# Side-chain preferences of a minibinder against a putative thioesterase

The surface covered by the binder centres on one exposed helix of the target, where hydrophobic side chains lie among charged and polar ones, and extends onto neighbouring loops. The target is a putative thioesterase domain-containing protein from Gammaproteobacteria, and the 79-residue minibinder meets it with its second and third helices.

Target sequence: MNGQQQQRLQAFSQQAITAIPLLQSMDVRFTAFSDYSLRVDMPLAPNINDKNTGFGGSIVALATTAGWAMLQLLMQGLSRDYQVLIVESHIRYLAPVTANCYALASVTESAMCAFYKMLNQRGSGRMTIQTGIEQDGRQLAVFTGTYKVTQRLPG

Starting binder sequence: GKTKAEKAIDAFEEIAKGMSNKPAAERLLRMARVILADDSPKNLKKNLETVGFILKQSPENKEMYEAVKKNPELYKMLS

Predicted structure:
């Protein structure tokens, strides 16, 4: 990730944390964005459950945020103004989160091509994103989110 | 003779050789190949238009888009 991409990701991070106070409380950090993938880090400490492992609510919020943020970053590269909303999600918890973790959201190039077709033809589109929650390279949860992208109306 | 989709890909490959942002050009070529793999009569026009949309709407592809505009046959296909 070059210096200009790093600055874009930092500016996006500041906007997101300001606009969504829960992300500030979770202390999430947007750490890498490349092509059609995004990494979002989440420390364990502010996100513990009553057993001192990762709180399931924080884990689903982190995964939701990763897909949402990846699409927002991709849409900022377009000349039209779009908004992104999650409309459906599913999470499967595989093992407890016991240390700082991160979300990896990604889509295939084929999925992006199909999505661009929808945007071009309809001015809106849907994207289903699989997001893994990982700790030290081990996948501890699997999330699938379907996001609707629509053109933002002025005002 | 070459199909319209094959002609478009050949033109993109030639234009990409001259681009300063090689990673962006390579991403566009990969996406164009995926999109234009379906060149059926029913879908070809829409698929060419989608490639044009990606070029026009993406700042990292601005250099390539300007080069495409200098190729009248390719520009017409993508419009």
């Amino acid at each position: 990730m070059n210096g200009q991409q790093q600055q874009r990701l930092q500016a996006f991070s500041q906007q997101a944390i300001t606009a969504i106070p829960l992300l500030q409380s979770m202390d999430v950090r947007f750490t890498a964005f490349s092509d059609y993938s995004l990494r979002v880090d989440m420390p364990l400490a502010p996100n513990i459950n009553d057993k001192n492992t990762g709180f399931g609510g924080s884990i689903v919020a982190l995964a939701t945020t990763a897909g949402w943020a990846m699409l927002q970053l991709l849409m900022q590269g377009l000349s039209r103004d779009y908004q992104v909303l999650i409309v459906e999600s599913h999470i499967r918890y595989l093992a407890p989160v016991t240390a700082n973790c991160y979300a990896l959201a990604s889509v295939t190039e084929s999925a992006m091509c199909a999505f661009y077709k929808m945007l071009n033809q309809r001015g809106s589109g849907r994207m289903t994103i699989q997001t893994g929650i990982e700790q030290d390279g081990r996948q501890l949860a699997v999330f699938t989110g379907t996001y609707k992208v629509t053109q933002r109306l002025p005002g | 003779g070459k199909t319209k989709a094959e002609k478009a890909i050949d033109a993109f490959e030639e234009i990409a050789k001259g681009m300063s942002n090689k990673p962006a050009a390579e991403r566009l070529l990969r996406m164009a190949r995926v999109i234009l793999a379906d060149d059926s009569p029913k879908n070809l026009k829409k698929n060419l238009e989608t490639v044009g949309f990606i070029l026009k709407q993406s700042p990292e592809n601005k250099e390539m888009y300007e080069a495409v505009k200098k190729n009248p046959e390719l520009y017409k296909m993508l419009s």

All structures and binding effects described here are predicted by computation, and none is measured. Each candidate carries a binder mutation and is compared with the template, the best design so far, which is replaced only when a candidate improves on it.

## Contacts along the target helix

Binder Phe53, in helix 3, rests against target Leu119 and Asn120, and p.Phe53Tyr adds a hydroxyl to its ring. The candidate is predicted to bind worse. It cannot be placed reliably on the target, so the cost of burying a polar group is only a possible explanation.

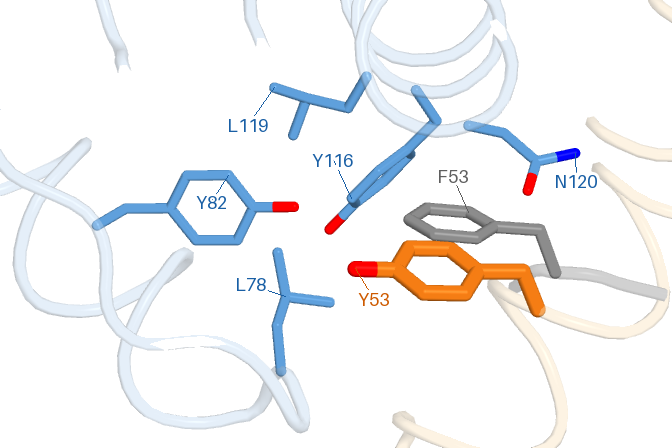
Binder p.Phe53Tyr, with the old side chain in gray, the new one in orange, and target residues, including Tyr116, Leu119 and Asn120, in blue. Here and below, any dashes link polar atoms that lie close in one sampled model; the text goes by what most predictions agree on, which may be fewer bonds.

In helix 2, p.Met31Leu replaces a flexible side chain that touches target Cys113 and Tyr116. Predicted binding is essentially unchanged. Leucine keeps both contacts and also reaches target Tyr36, apparently serving as an equivalent hydrophobic filler.

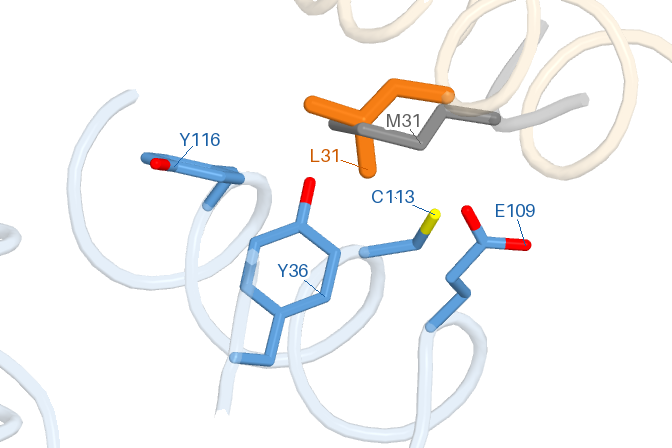
Binder p.Met31Leu beside target Tyr36, Cys113 and Tyr116.

The mutation p.Phe53Gln exchanges the ring lying against target Leu119 and Asn120 for a polar amide. This candidate is predicted to bind more weakly. Its bound arrangement is uncertain, but together with the tyrosine result it suggests a preference for a wholly nonpolar side chain.

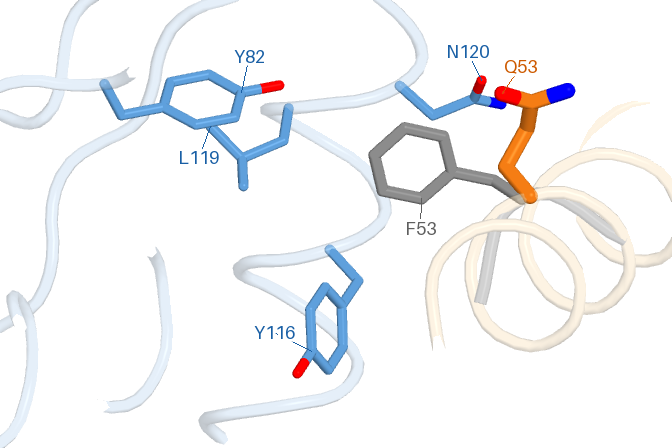
Binder p.Phe53Gln, laid onto the template's pose, near target Tyr116, Leu119 and Asn120.

With p.Met31Phe, an aromatic ring takes the place of the methionine beside target Cys113 and Tyr116. The candidate is predicted to bind about as well as the template. The ring retains these partners and adds target Tyr36, while binder Thr50 gains a hydrogen bond to target Asn120, and binder Gln57 one to the backbone of target Arg80. Additional contacts evidently need not improve the prediction.

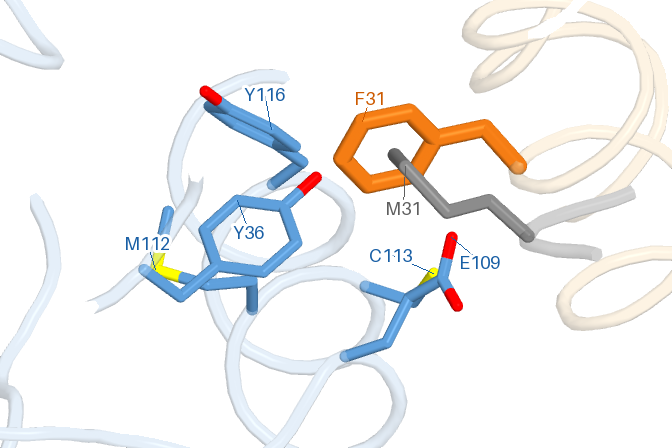
Binder p.Met31Phe among target Tyr36, Met112, Cys113 and Tyr116.

Binder Ile54, in helix 3, leans on target Tyr116, and p.Ile54Glu puts a carboxylate there. Weaker binding is predicted, and no dependable model of the complex emerges. A charge probably loses favourable hydration when pressed against the aromatic ring.

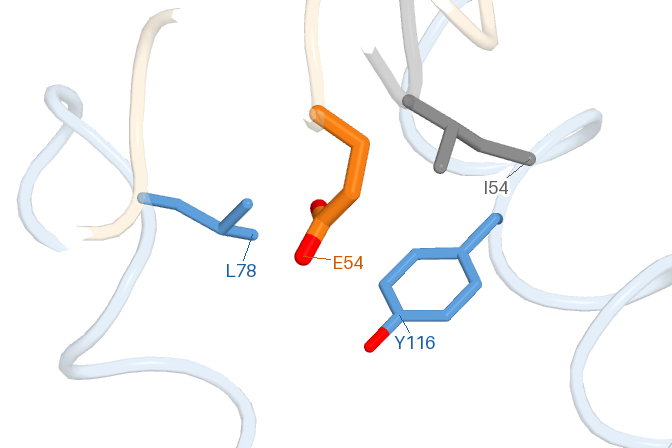
Binder p.Ile54Glu with target Leu78 and Tyr116.

On the same helix, p.Glu49Lys reverses the charge of a residue that only grazes target Asn120. The prediction stays about the same. Lysine makes equally marginal contact, which suggests that the sign of the charge matters little here.

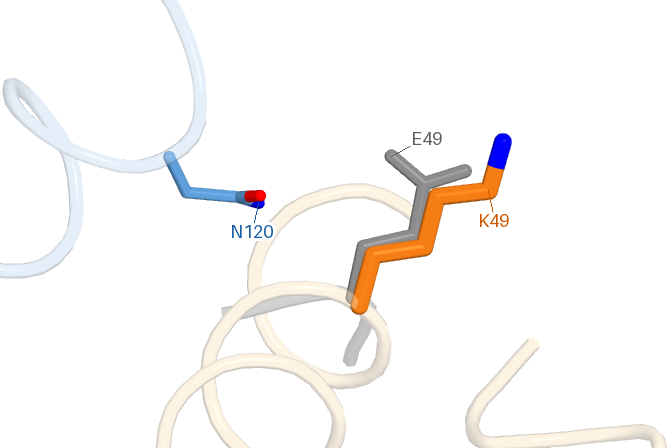
Binder p.Glu49Lys next to target Asn120.

The mutation p.Ile54Thr keeps the branching of the isoleucine against target Tyr116 in a smaller, polar residue. The candidate is predicted to bind far worse, and its position on the target is unresolved. As with glutamate, the likely cause is lost hydrophobic cover for the tyrosine.

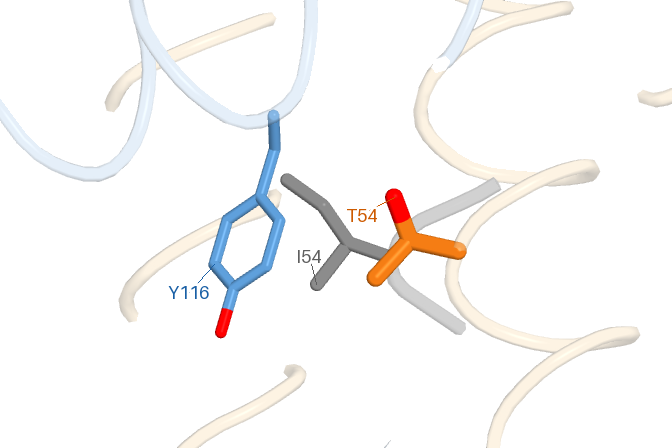
Binder p.Ile54Thr facing target Tyr116.

## Around target Glu109 and Cys113

In p.Met31Arg, a long, positively charged side chain replaces the methionine contacting target Cys113 and Tyr116. Predicted binding holds level. Arginine preserves both contacts, presumably through its aliphatic stem, and forms a salt bridge with target Glu109 that may only repay the cost of desolvating the charges.

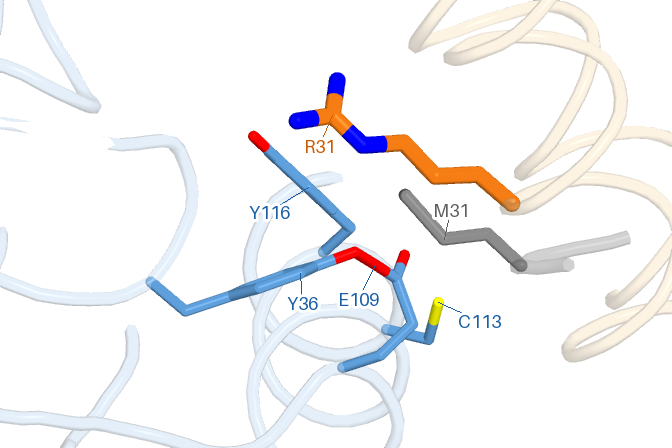
Binder p.Met31Arg with target Glu109, Cys113 and Tyr116.

The adjacent binder residue, Arg30, lies along target Glu109 and forms a salt bridge with it; p.Arg30His shortens this side chain. The result is predicted to bind more weakly, with no trustworthy bound geometry. Histidine, usually uncharged at neutral pH, probably cannot maintain the ion pair.

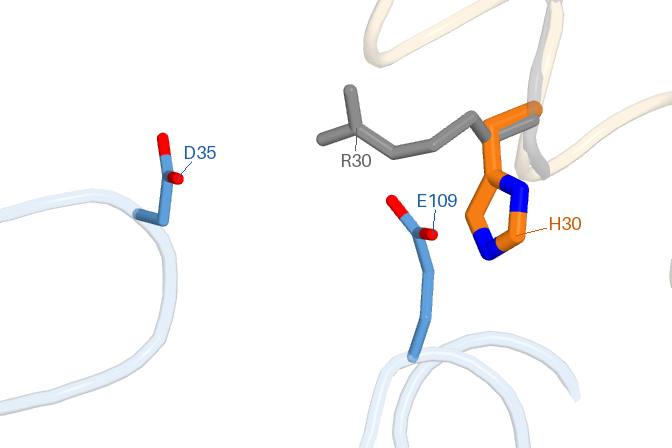
Binder p.Arg30His, laid onto the template's pose, near target Asp35 and Glu109.

A turn further along helix 2, p.Val34Ile adds a carbon to a residue touching target Ser110 and Cys113. This candidate is predicted to bind far more tightly and becomes the template. Isoleucine meets target Glu109 and Cys113, and its extra reach plausibly fills the space between the helices more completely.

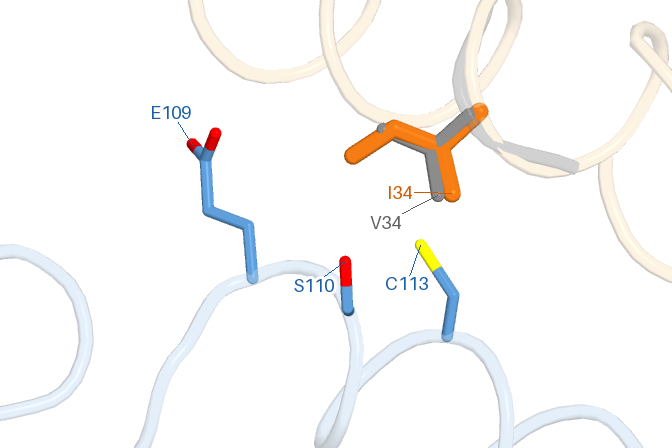
Binder p.Val34Ile against target Glu109, Ser110 and Cys113.

The mutation p.Ile34Leu moves the branch point of the side chain now resting on target Glu109 and Cys113. Binding is predicted to be worse, so isoleucine stays. Leucine touches the same residues, leaving the difference unexplained by contacts; since the two are isomers, shape presumably matters as well as size.

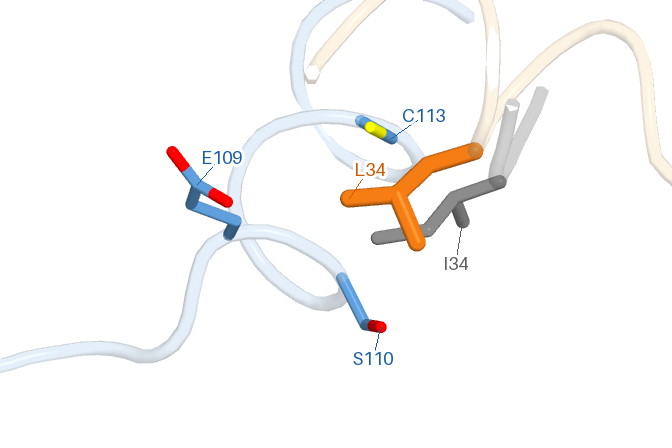
Binder p.Ile34Leu against target Glu109, Ser110 and Cys113.

## The surroundings of target Tyr116 and Lys117

Binder Asn47, in helix 3, hydrogen bonds to target Lys117, and p.Asn47Asp turns its amide into a carboxylate. No appreciable change in binding is predicted, and asparagine is retained. Aspartate forms a salt bridge with the same lysine, an interaction that surrounding water may make no more valuable than the hydrogen bond.

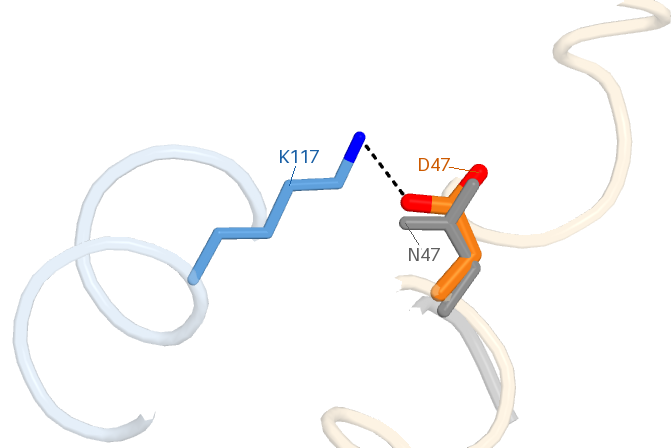
Binder p.Asn47Asp beside target Lys117.

In the current template, binder Met31 touches target Tyr36, Cys113 and Tyr116, and p.Met31Ile introduces a branch next to its backbone. The candidate is predicted to bind far more weakly. Of those partners, only Cys113 remains. Leucine, phenylalanine and arginine all reach target Tyr116, albeit in the earlier template, so losing this contact is the likeliest cause.

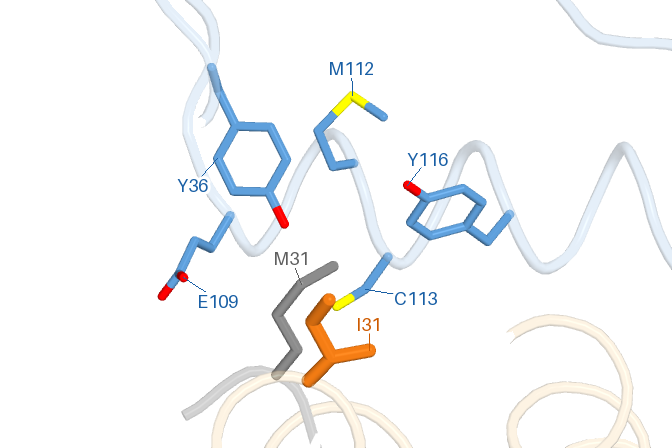
Binder p.Met31Ile among target Tyr36, Cys113 and Tyr116.

## Binder helix 3 and the adjoining loop

The loop residue Glu60 of the binder has no persistent target partner, and p.Glu60Leu makes it hydrophobic. Predicted binding is comparable, and the mutation is not carried forward. Leucine merely brushes target Gln4, Gln5 and Asp35, probably burying little surface, although binder Gln57 gains a hydrogen bond between its backbone and that of target Leu78.

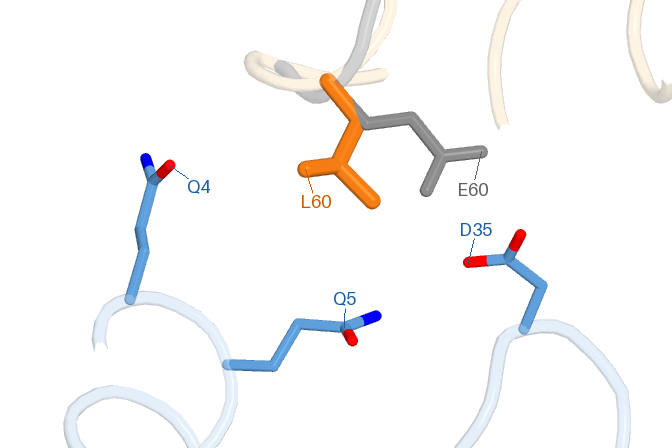
Binder p.Glu60Leu near target Gln4, Gln5 and Asp35.

With p.Glu49Ser, a short hydroxyl-bearing residue replaces the helix 3 glutamate that skims target Asn120. The candidate is predicted to bind better and is adopted as the template. Serine hydrogen bonds to that asparagine, suggesting that a compact polar group suits a spacing that the longer glutamate and lysine do not.

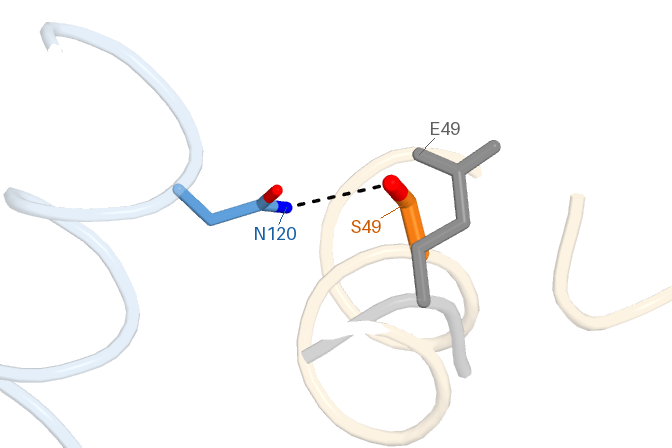
Binder p.Glu49Ser next to target Asn120.

Binder Thr50 sits against target Tyr116 and Lys117 and, in this template, hydrogen bonds to target Asn120; p.Thr50Glu makes it longer and acidic. Much weaker binding is predicted, without a reliable placement of the binder. Despite the nearby lysine, the site is probably too confined for a carboxylate.

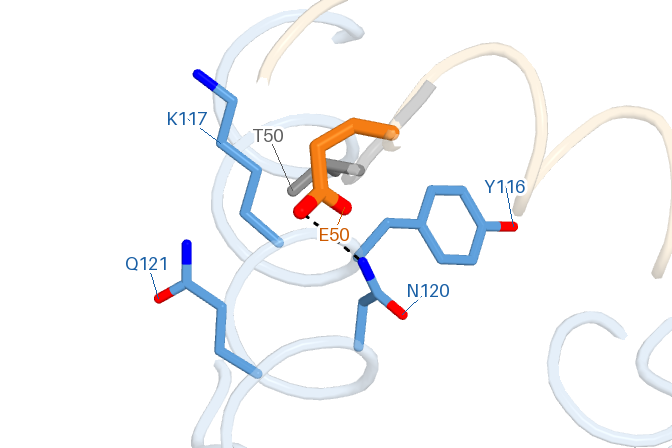
Binder p.Thr50Glu with target Tyr116, Lys117, Asn120 and Gln121.

In the binder loop, p.Pro59Lys replaces a proline in glancing contact with target Gly77. This candidate is predicted to bind more tightly and becomes the template. Lysine lies against target Gly77 and Leu78, hydrogen bonds to the backbone of target Gln76, and forms a backbone-to-backbone hydrogen bond with Gly77. Binder Gln57 also gains contact with target Leu78 and a hydrogen bond to the backbone of target Arg80. Because proline lacks an amide hydrogen, the benefit may owe as much to its removal as to the lysine side chain.

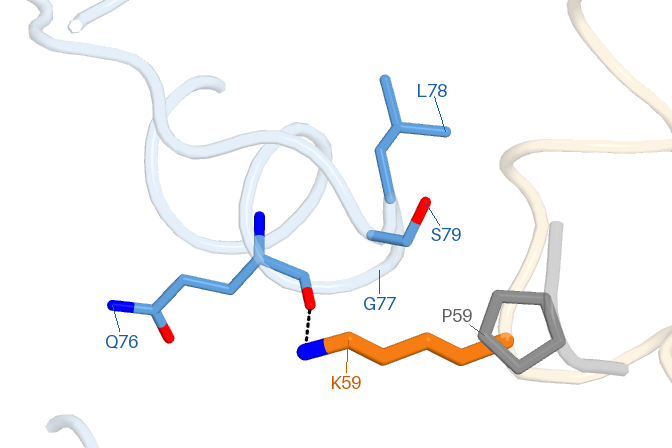
Binder p.Pro59Lys alongside target Gln76, Gly77, Leu78 and Ser79.

## The interface as a whole

The best design of the series is p.Val34Ile + p.Glu49Ser + p.Pro59Lys. It is predicted to bind far better than the starting design, and its interface is modelled with confidence.

Final binder sequence: GKTKAEKAIDAFEEIAKGMSNKPAAERLLRMARIILADDSPKNLKKNLSTVGFILKQSKENKEMYEAVKKNPELYKMLS

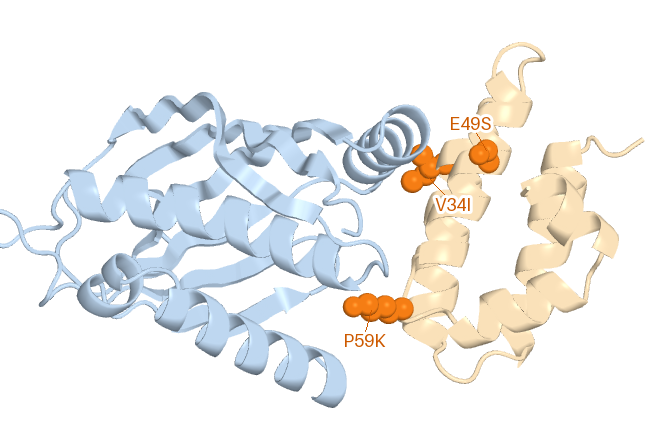
The final complex, with the target in pale blue, the binder in pale orange, and the side chains changed by p.Val34Ile + p.Glu49Ser + p.Pro59Lys as orange spheres.

The predictions favour a binder that covers target Cys113, Tyr116 and Leu119 with closely fitting nonpolar groups: isoleucine at binder positions 34 and 54, phenylalanine at 53, and a side chain at 31, such as methionine, that reaches target Tyr116. Binder Ile35 also touches target Cys113, although its importance is untested.

Around this core, they favour binder Arg30 paired with target Glu109, the small hydroxyl residues Ser49 and Thr50 of the binder facing target Asn120, and lysine rather than proline at binder position 59, against the target backbone. Binder Gln57 engages target Leu78 to Arg80, and binder Arg27 forms a salt bridge with target Asp35, but neither is varied here. Binder positions 47 and 60 are indifferent to the mutations examined.

The predictions argue against added polarity at binder positions 53 and 54, glutamate at 50, histidine at 30, isoleucine at 31, and valine or leucine at 34. On this surface, side-chain fit appears to count for more than additional charge pairs.